# Changing a nanobody against a Pseudomonadaceae DNA-binding protein

The target was a DNA-binding protein from Pseudomonadaceae.

Target sequence: MGELMKKSPIGRERVGITDAARLLRVSVTELKDAIRQGKPVHGVQLPKAILIGAHYQFWLDELMAMELHQR

Starting nanobody, numbered sequentially along the chain: QVQLQQSGGGLVQAGGSLRLSCAASGRTDSINTVGWFRQAPGKEREFVGGILWAIGYTTYADSVRGRFTISRDDAKATVYLQMNSLKPEDTAVYYCATSRRLKVEEDPEGYGIWGQGTQVTVSS

This is the structural model for those sequences.
Amino acid sequence: MGELMKKSPIGRERVGITDAARLLRVSVTELKDAIRQGKPVHGVQLPKAILIGAHYQFWLDELMAMELHQR
Amino acid sequence: QVQLQQSGGGLVQAGGSLRLSCAASGRTDSINTVGWFRQAPGKEREFVGGILWAIGYTTYADSVRGRFTISRDDAKATVYLQMNSLKPEDTAVYYCATSRRLKVEEDPEGYGIWGQGTQVTVSS
């Protein structure tokens, strides 16, 4: 929703937990649990979550590089 | 499966605008990325821009950045390409294509399902 962060000066974008969950087609709860437990999503290991304040974020390009085999 | 129906092309004078539509039907829940491509006579198909469906993230080829805008309408399962400040060199057949990958791929071979193509002609 309003979780998409400003584009970085070098063209890398971060997304918050809500947008990441939508992109990966999982619930926010499921994604938070996977982050905390180091578990994969759809059989693919998550990129390292960035913790900014109390909120998880991901680099968008790292999410885009996940090779989800649910075709 | 997924089918893509394109519309909205035509003839327009330089400096004008057009909006192309790409309506998806069938198993649209399998769409993660939509790419727009174009092919001018005698040239290879080239990337124009693309969108990550779930979050609305867009990217564009340098030649169209600032003039073209991609958007979507979830309710209609439709992606739009708004083309402003059109130039004669934008003349081409425009194609939309879908992929189940999360990456907006610039290589046409990264896309599995293609629309039928829409002619855009920009006159001087």

Every structure and binding outcome here was computed rather than measured.

## Step 1: Leu52→Asn

Leu52→Asn, in the binder's CDR2, scored about level with the starting design, which remained the baseline. Neither version could be placed reliably on the target, so there were no contacts to compare. Trading leucine for a short polar amide made no clear difference.

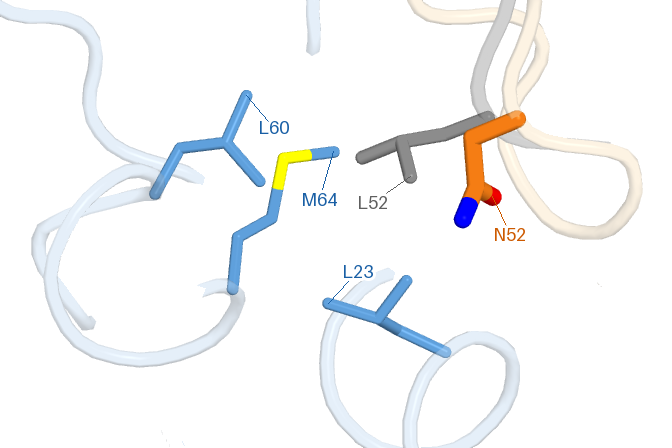
Leu52→Asn with target Leu23, Leu60 and Met64, showing the old side chain in gray, the new one in orange and the target's residues in blue. Only one of the repeated predictions is pictured each time, with dashes for its possible hydrogen bonds; some don't hold up in repeat predictions, and the text doesn't count them.

## Step 2: Arg100→Gln and Lys103→Ile

The CDR3 pair Arg100→Gln and Lys103→Ile scored below the baseline and was dropped. Both changes removed a positive charge from the loop, but with no dependable model of the complex before or after, contacts could not explain the decline.

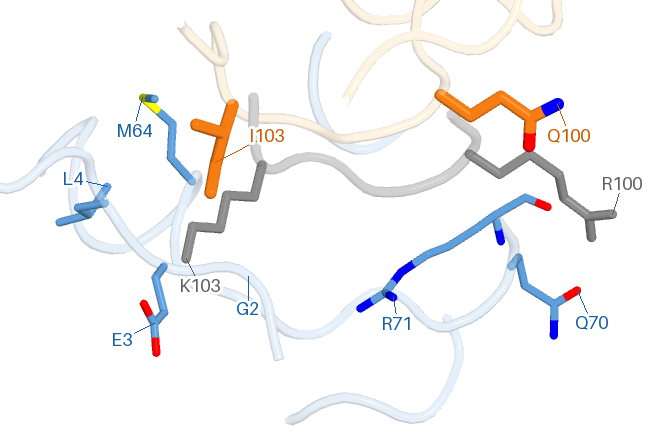
Arg100→Gln and Lys103→Ile with target Glu3, Leu4, Met64, Gln70 and Arg71.

## Step 3: Leu52→Gln

With Leu52→Gln in CDR2, the design scored above the baseline and replaced it. The binder now had a well-defined position, with Gln52 resting against the target's helical residues Leu23 and Met64. Glutamine reaches further than either leucine or asparagine, so length may have mattered more here than hydrophobicity.

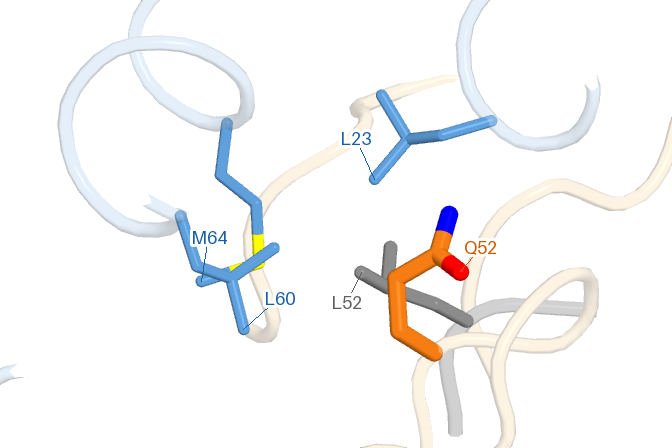
Leu52→Gln with target Leu23, Leu60 and Met64.

## Step 4: Gln52→Thr and Thr59→His

Together, Gln52→Thr and Thr59→His in CDR2 scored above the baseline, and both were carried forward. The shorter Thr52 lost target Leu23 and only grazed Met64, while binder Ala54 stopped packing against target Arg22. His59 brushed target Pro9, where threonine had made no lasting contact. These lighter contacts did not explain the gain, and neither change could be credited alone.

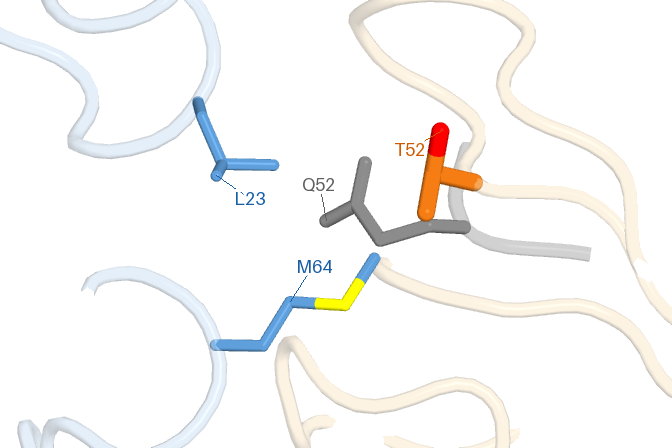
Gln52→Thr with target Leu23 and Met64.

## Step 5: Leu102→Arg

Leu102→Arg in CDR3 scored far below the baseline, so leucine stayed. It had nestled among target Leu23, Met64 and Leu68, whereas the arginine variant had no reliable binding position. The likely problem was burying a charged group among nonpolar side chains that could not compensate for its loss of water.

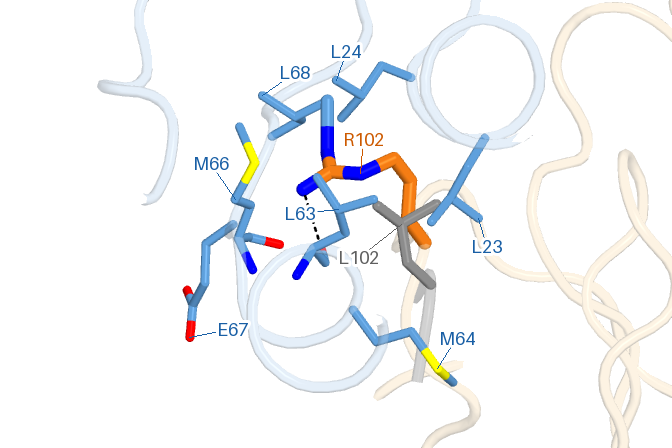
Leu102→Arg with target Leu23, Leu24, Leu63, Met64 and Leu68.

## Step 6: Asp29→Gln, Asn32→Arg, Ala54→Glu and Glu105→Asp

A variant combining Asp29→Gln and Asn32→Arg in CDR1, Ala54→Glu in CDR2 and Glu105→Asp in CDR3 scored above the baseline, and all four were kept.

Much of the difference lay around the target's loop residue Arg25. Binder Asn32 had hydrogen-bonded to it; Arg32 instead lay against it, despite their like charges, and hydrogen-bonded to the backbone of target Leu23. Glu54 kept alanine's backbone hydrogen bond to target Arg22, packed against both target arginines and formed a salt bridge with Arg25.

Gln29 preserved a backbone hydrogen bond to target Arg25, position 105 still made no steady contact, and binder Ile55 lost touch with target Leu60. Positions 32 and 54 were plausible sources of the gain, though this step did not separate them.

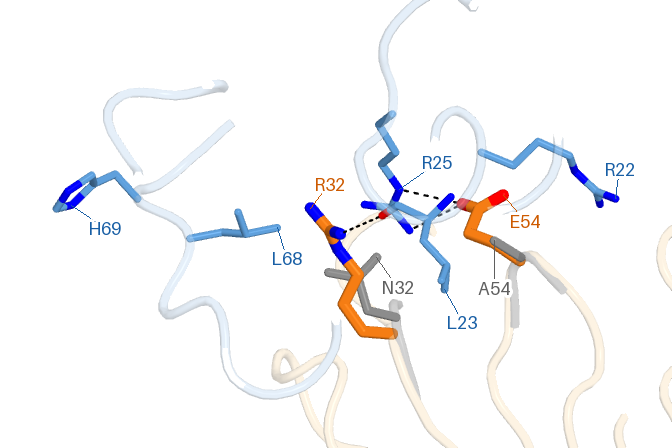
Asn32→Arg and Ala54→Glu with target Arg22, Leu23 and Arg25.

## Step 7: Arg32→Glu

Reversing a CDR1 charge with Arg32→Glu put the score far below the baseline, and the change was discarded. An acid might seem a natural partner for target Arg25, yet the variant could not be placed with confidence. Arginine's packing there and its hydrogen bond to the target Leu23 backbone probably outweighed the repulsion. Glutamate is shorter, and its charged side chain cannot donate such a bond.

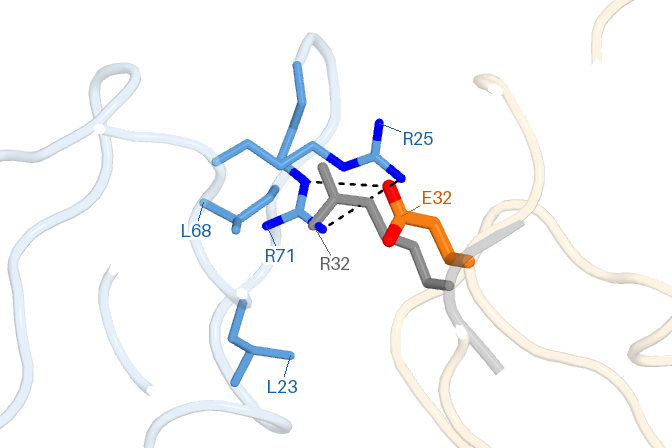
Arg32→Glu with target Leu23, Arg25, Leu68 and Arg71.

## Step 8: Leu102→Met

Leu102→Met in CDR3 scored below the baseline and was not kept. Methionine retained leucine's contacts with target Leu23, Met64 and Leu68 and also reached Leu24 and Met66, so lost packing was not the explanation. One possibility was the greater cost of holding a flexible side chain still.

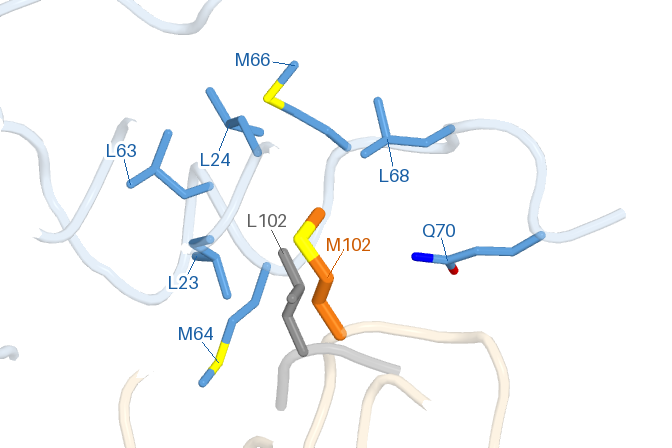
Leu102→Met with target Leu23, Leu24, Met64, Met66 and Leu68.

## Step 9: Glu54→Asp, Ile55→Val, Tyr57→Lys and Glu106→Leu

Glu54→Asp, Ile55→Val and Tyr57→Lys in CDR2, along with Glu106→Leu in CDR3, scored far below the baseline, and none was retained. No trustworthy complex emerged.

In the baseline, Glu54 had formed the salt bridge to target Arg25, and Ile55 had leaned on target Asp19 and Leu23. Tyr57 had covered target Glu13, Leu60 and Met64 while hydrogen-bonding to Glu13 and the Gly11 backbone. Glu106 had no steady partner. Shortening two contacting side chains while removing an aromatic ring probably undermined CDR2, but no single change could be blamed.

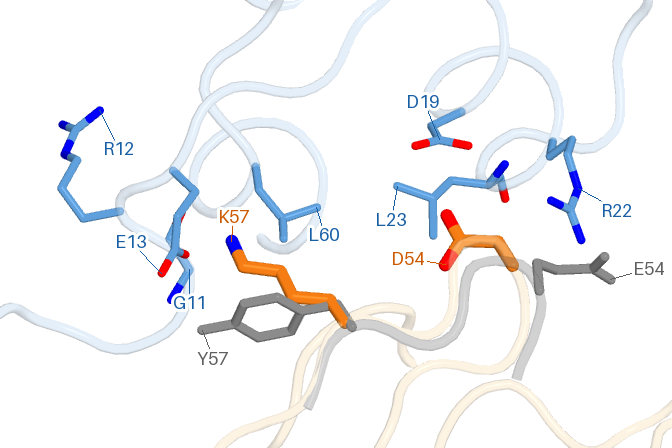
Tyr57→Lys and Glu54→Asp, overlaid on the earlier design's pose, with target Gly11, Glu13, Arg22, Leu23 and Leu60.

## Step 10: Thr52→Gln

Thr52→Gln in CDR2 lifted the score above the baseline and was adopted. Threonine had only skimmed target Leu23 and Met64, whereas glutamine packed against both. Binder Glu54 also gained contact with target Leu23 and Ile55 regained target Leu60, although binder Ile31 lost a backbone hydrogen bond to target Arg25.

This again suggested that reach mattered at position 52. It also hinted that His59 had supplied the gain in step 4, though the surrounding sequence had since changed.

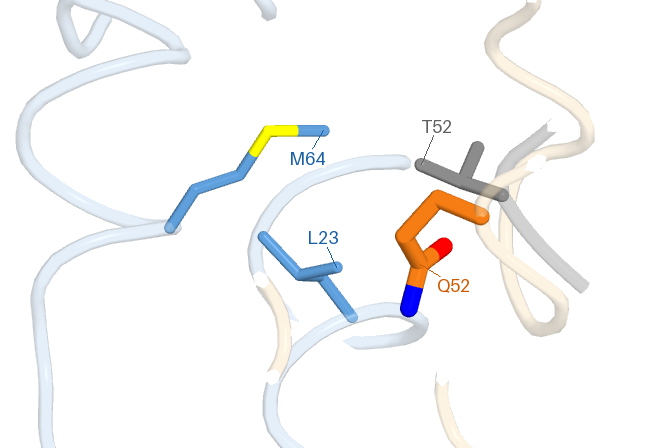
Thr52→Gln with target Leu23 and Met64.

## Step 11: Ile55→Met

The CDR2 change Ile55→Met scored far below the baseline and was set aside. Isoleucine had sat against the target's helical residues Asp19, Arg22, Leu23 and Leu60; methionine missed Leu60, and the binder shifted. Binder Tyr57 lost its packing with target Glu13 and Met64, and binder Arg72 came close to the like-charged target Arg22. New backbone hydrogen bonds from binder Ile31 and Glu54 apparently did not compensate.

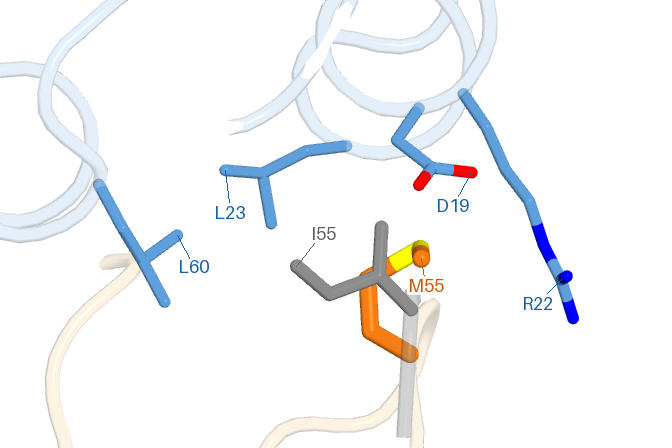
Ile55→Met with target Asp19, Arg22, Leu23 and Leu60.

## Step 12: Tyr57→Lys

On its own, Tyr57→Lys in CDR2 scored far below the baseline, so tyrosine remained. It had spanned the target's loop residues Ile10, Gly11 and Glu13 and helical residues Leu60 and Met64, with a hydrogen bond to the Gly11 backbone. Lysine offered only a salt bridge to Glu13.

Elsewhere, binder Ile31 gained a backbone hydrogen bond to target Arg25, and binder Lys103 met target Met64. Even so, a charge pair seemed a poor substitute for broad aromatic packing.

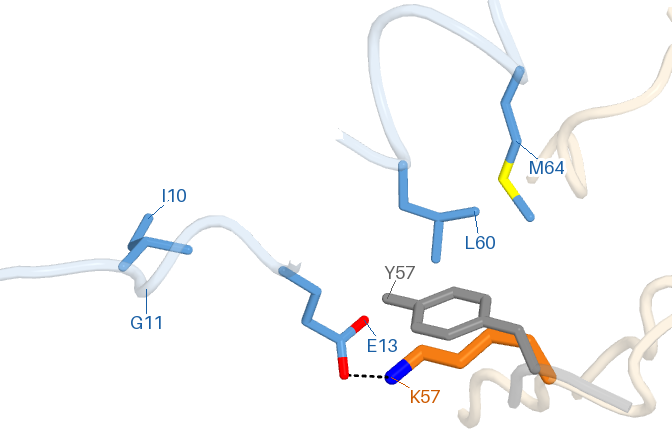
Tyr57→Lys with target Ile10, Gly11, Glu13, Leu60 and Met64.

## Step 13: Ile55→Trp

With Ile55→Trp in CDR2, the score fell far below the baseline, which stayed unchanged. The variant had no dependable placement. Tryptophan's rigid double ring was probably too bulky for the space isoleucine had occupied among target Asp19, Arg22, Leu23 and Leu60.

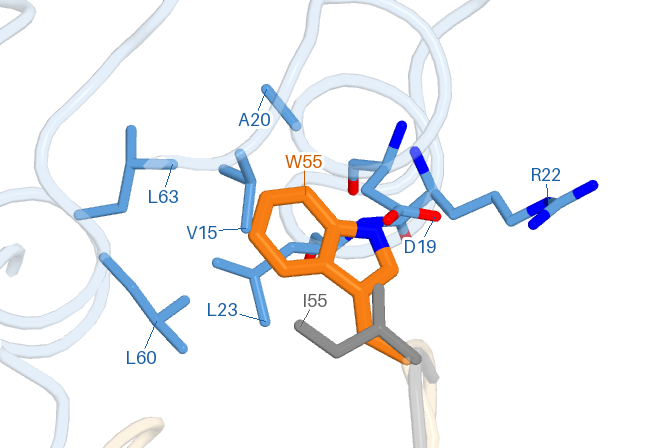
Ile55→Trp, overlaid on the earlier design's pose, with target Asp19, Arg22, Leu23 and Leu60.

## Step 14: Arg32→Tyr, Glu54→Phe, Leu102→Arg and Lys103→Trp

Spread over all three CDRs, Arg32→Tyr, Glu54→Phe, Leu102→Arg and Lys103→Trp scored far below the baseline and were dropped. The complex could no longer be modelled reliably.

The changes removed the side chains that had bonded to the target's Leu23 backbone and bridged to its Arg25, while Lys103 had merely grazed target Met64. Leu102→Arg had been very damaging alone in step 5 and might have sufficed here, but the individual effects remained unresolved.

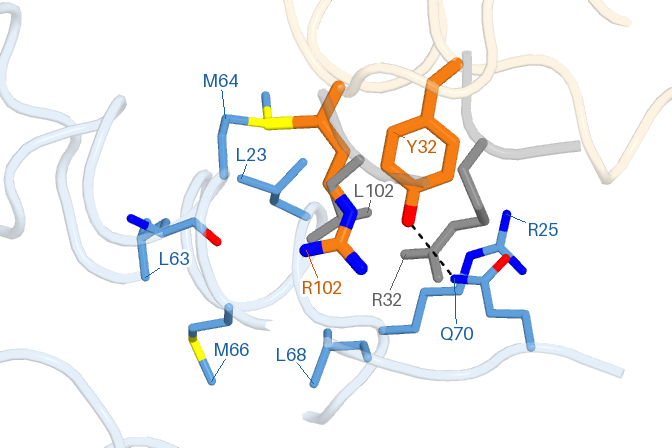
Leu102→Arg and Arg32→Tyr with target Leu23, Arg25, Met64, Leu68 and Gln70.

## Step 15: Ile55→Val

Ile55→Val in CDR2 scored below the baseline and was not carried forward. One carbon smaller, valine still touched target Asp19 and Leu23 but no longer reached Arg22 or Leu60. Binder Lys103 gained a hydrogen bond between its backbone and that of target Met64. The decline was milder than with methionine or tryptophan, perhaps because valine shares isoleucine's compact, beta-branched shape.

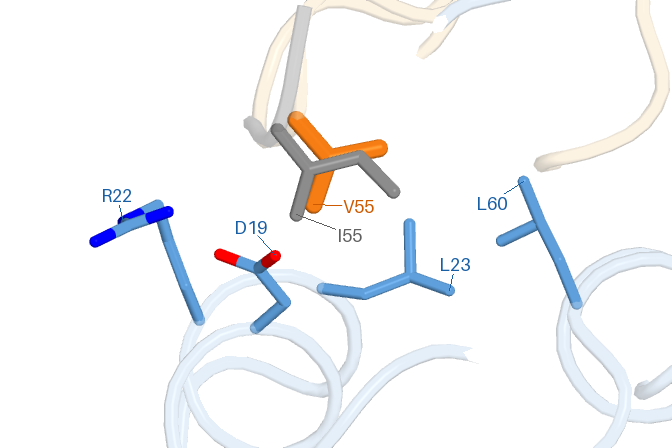
Ile55→Val with target Asp19, Arg22, Leu23 and Leu60.

## Step 16: Arg32→Tyr and Leu102→Ile

Pairing Arg32→Tyr in CDR1 with Leu102→Ile in CDR3 gave a score far below the baseline, and neither was kept. Tyr32 still lay against target Arg25 and added packing and a hydrogen bond with Gln70, but lost the bond to the Leu23 backbone. Ile102 kept leucine's partners and added target Leu63.

Binder Ile31 gained a backbone hydrogen bond to target Arg25, while Tyr57 lost packing with target Glu13. The missing bond to Leu23 or the altered branching at 102 might have mattered, but the contacts did not clearly explain so large a drop.

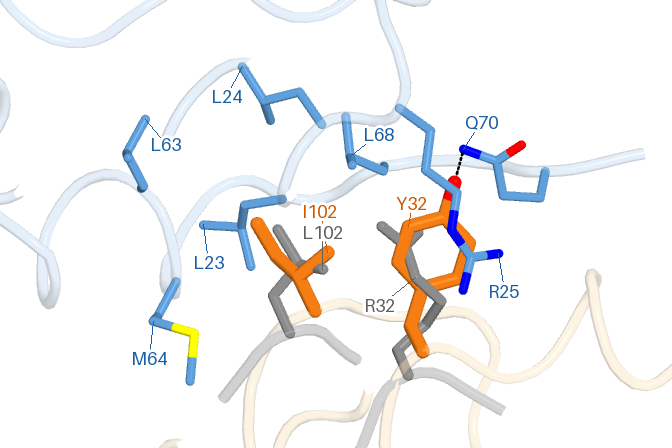
Leu102→Ile and Arg32→Tyr with target Leu23, Arg25, Leu63, Met64, Leu68 and Gln70.

## The resulting design and what the predictions favored

The best design came from step 10 and scored far above the start, with a confidently predicted interface. It carried Asp29→Gln, Asn32→Arg, Leu52→Gln, Ala54→Glu, Thr59→His and Glu105→Asp.

Final sequence: QVQLQQSGGGLVQAGGSLRLSCAASGRTQSIRTVGWFRQAPGKEREFVGGIQWEIGYTHYADSVRGRFTISRDDAKATVYLQMNSLKPEDTAVYYCATSRRLKVDEDPEGYGIWGQGTQVTVSS

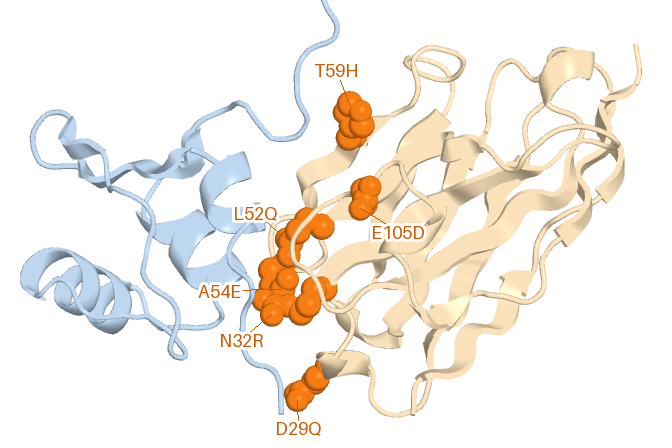
The whole final complex, with the target in pale blue, the binder in pale orange and side chains that differ from the start as orange spheres.

The predictions favored closely fitted packing on the target's nonpolar patch of Leu23, Leu60, Met64 and Leu68. On the binder, that meant glutamine's reach at 52, isoleucine's branched shape at 55, tyrosine's broad ring at 57 and leucine at 102.

Around target Arg22 and Arg25, they favored a long hydrogen-bond donor, arginine, at binder position 32. Glu54 supplied a salt bridge there, though it was never changed alone. Binder Arg101 formed another with target Glu67, but its importance went untested.

The changes to avoid, by these predictions, were an acid at 32, lysine at 57, a bulkier, smaller or more flexible residue at 55, and arginine or methionine at 102. Neither an attractive charge pairing nor extra contacts guaranteed better predicted binding when the side chain being replaced already fitted well.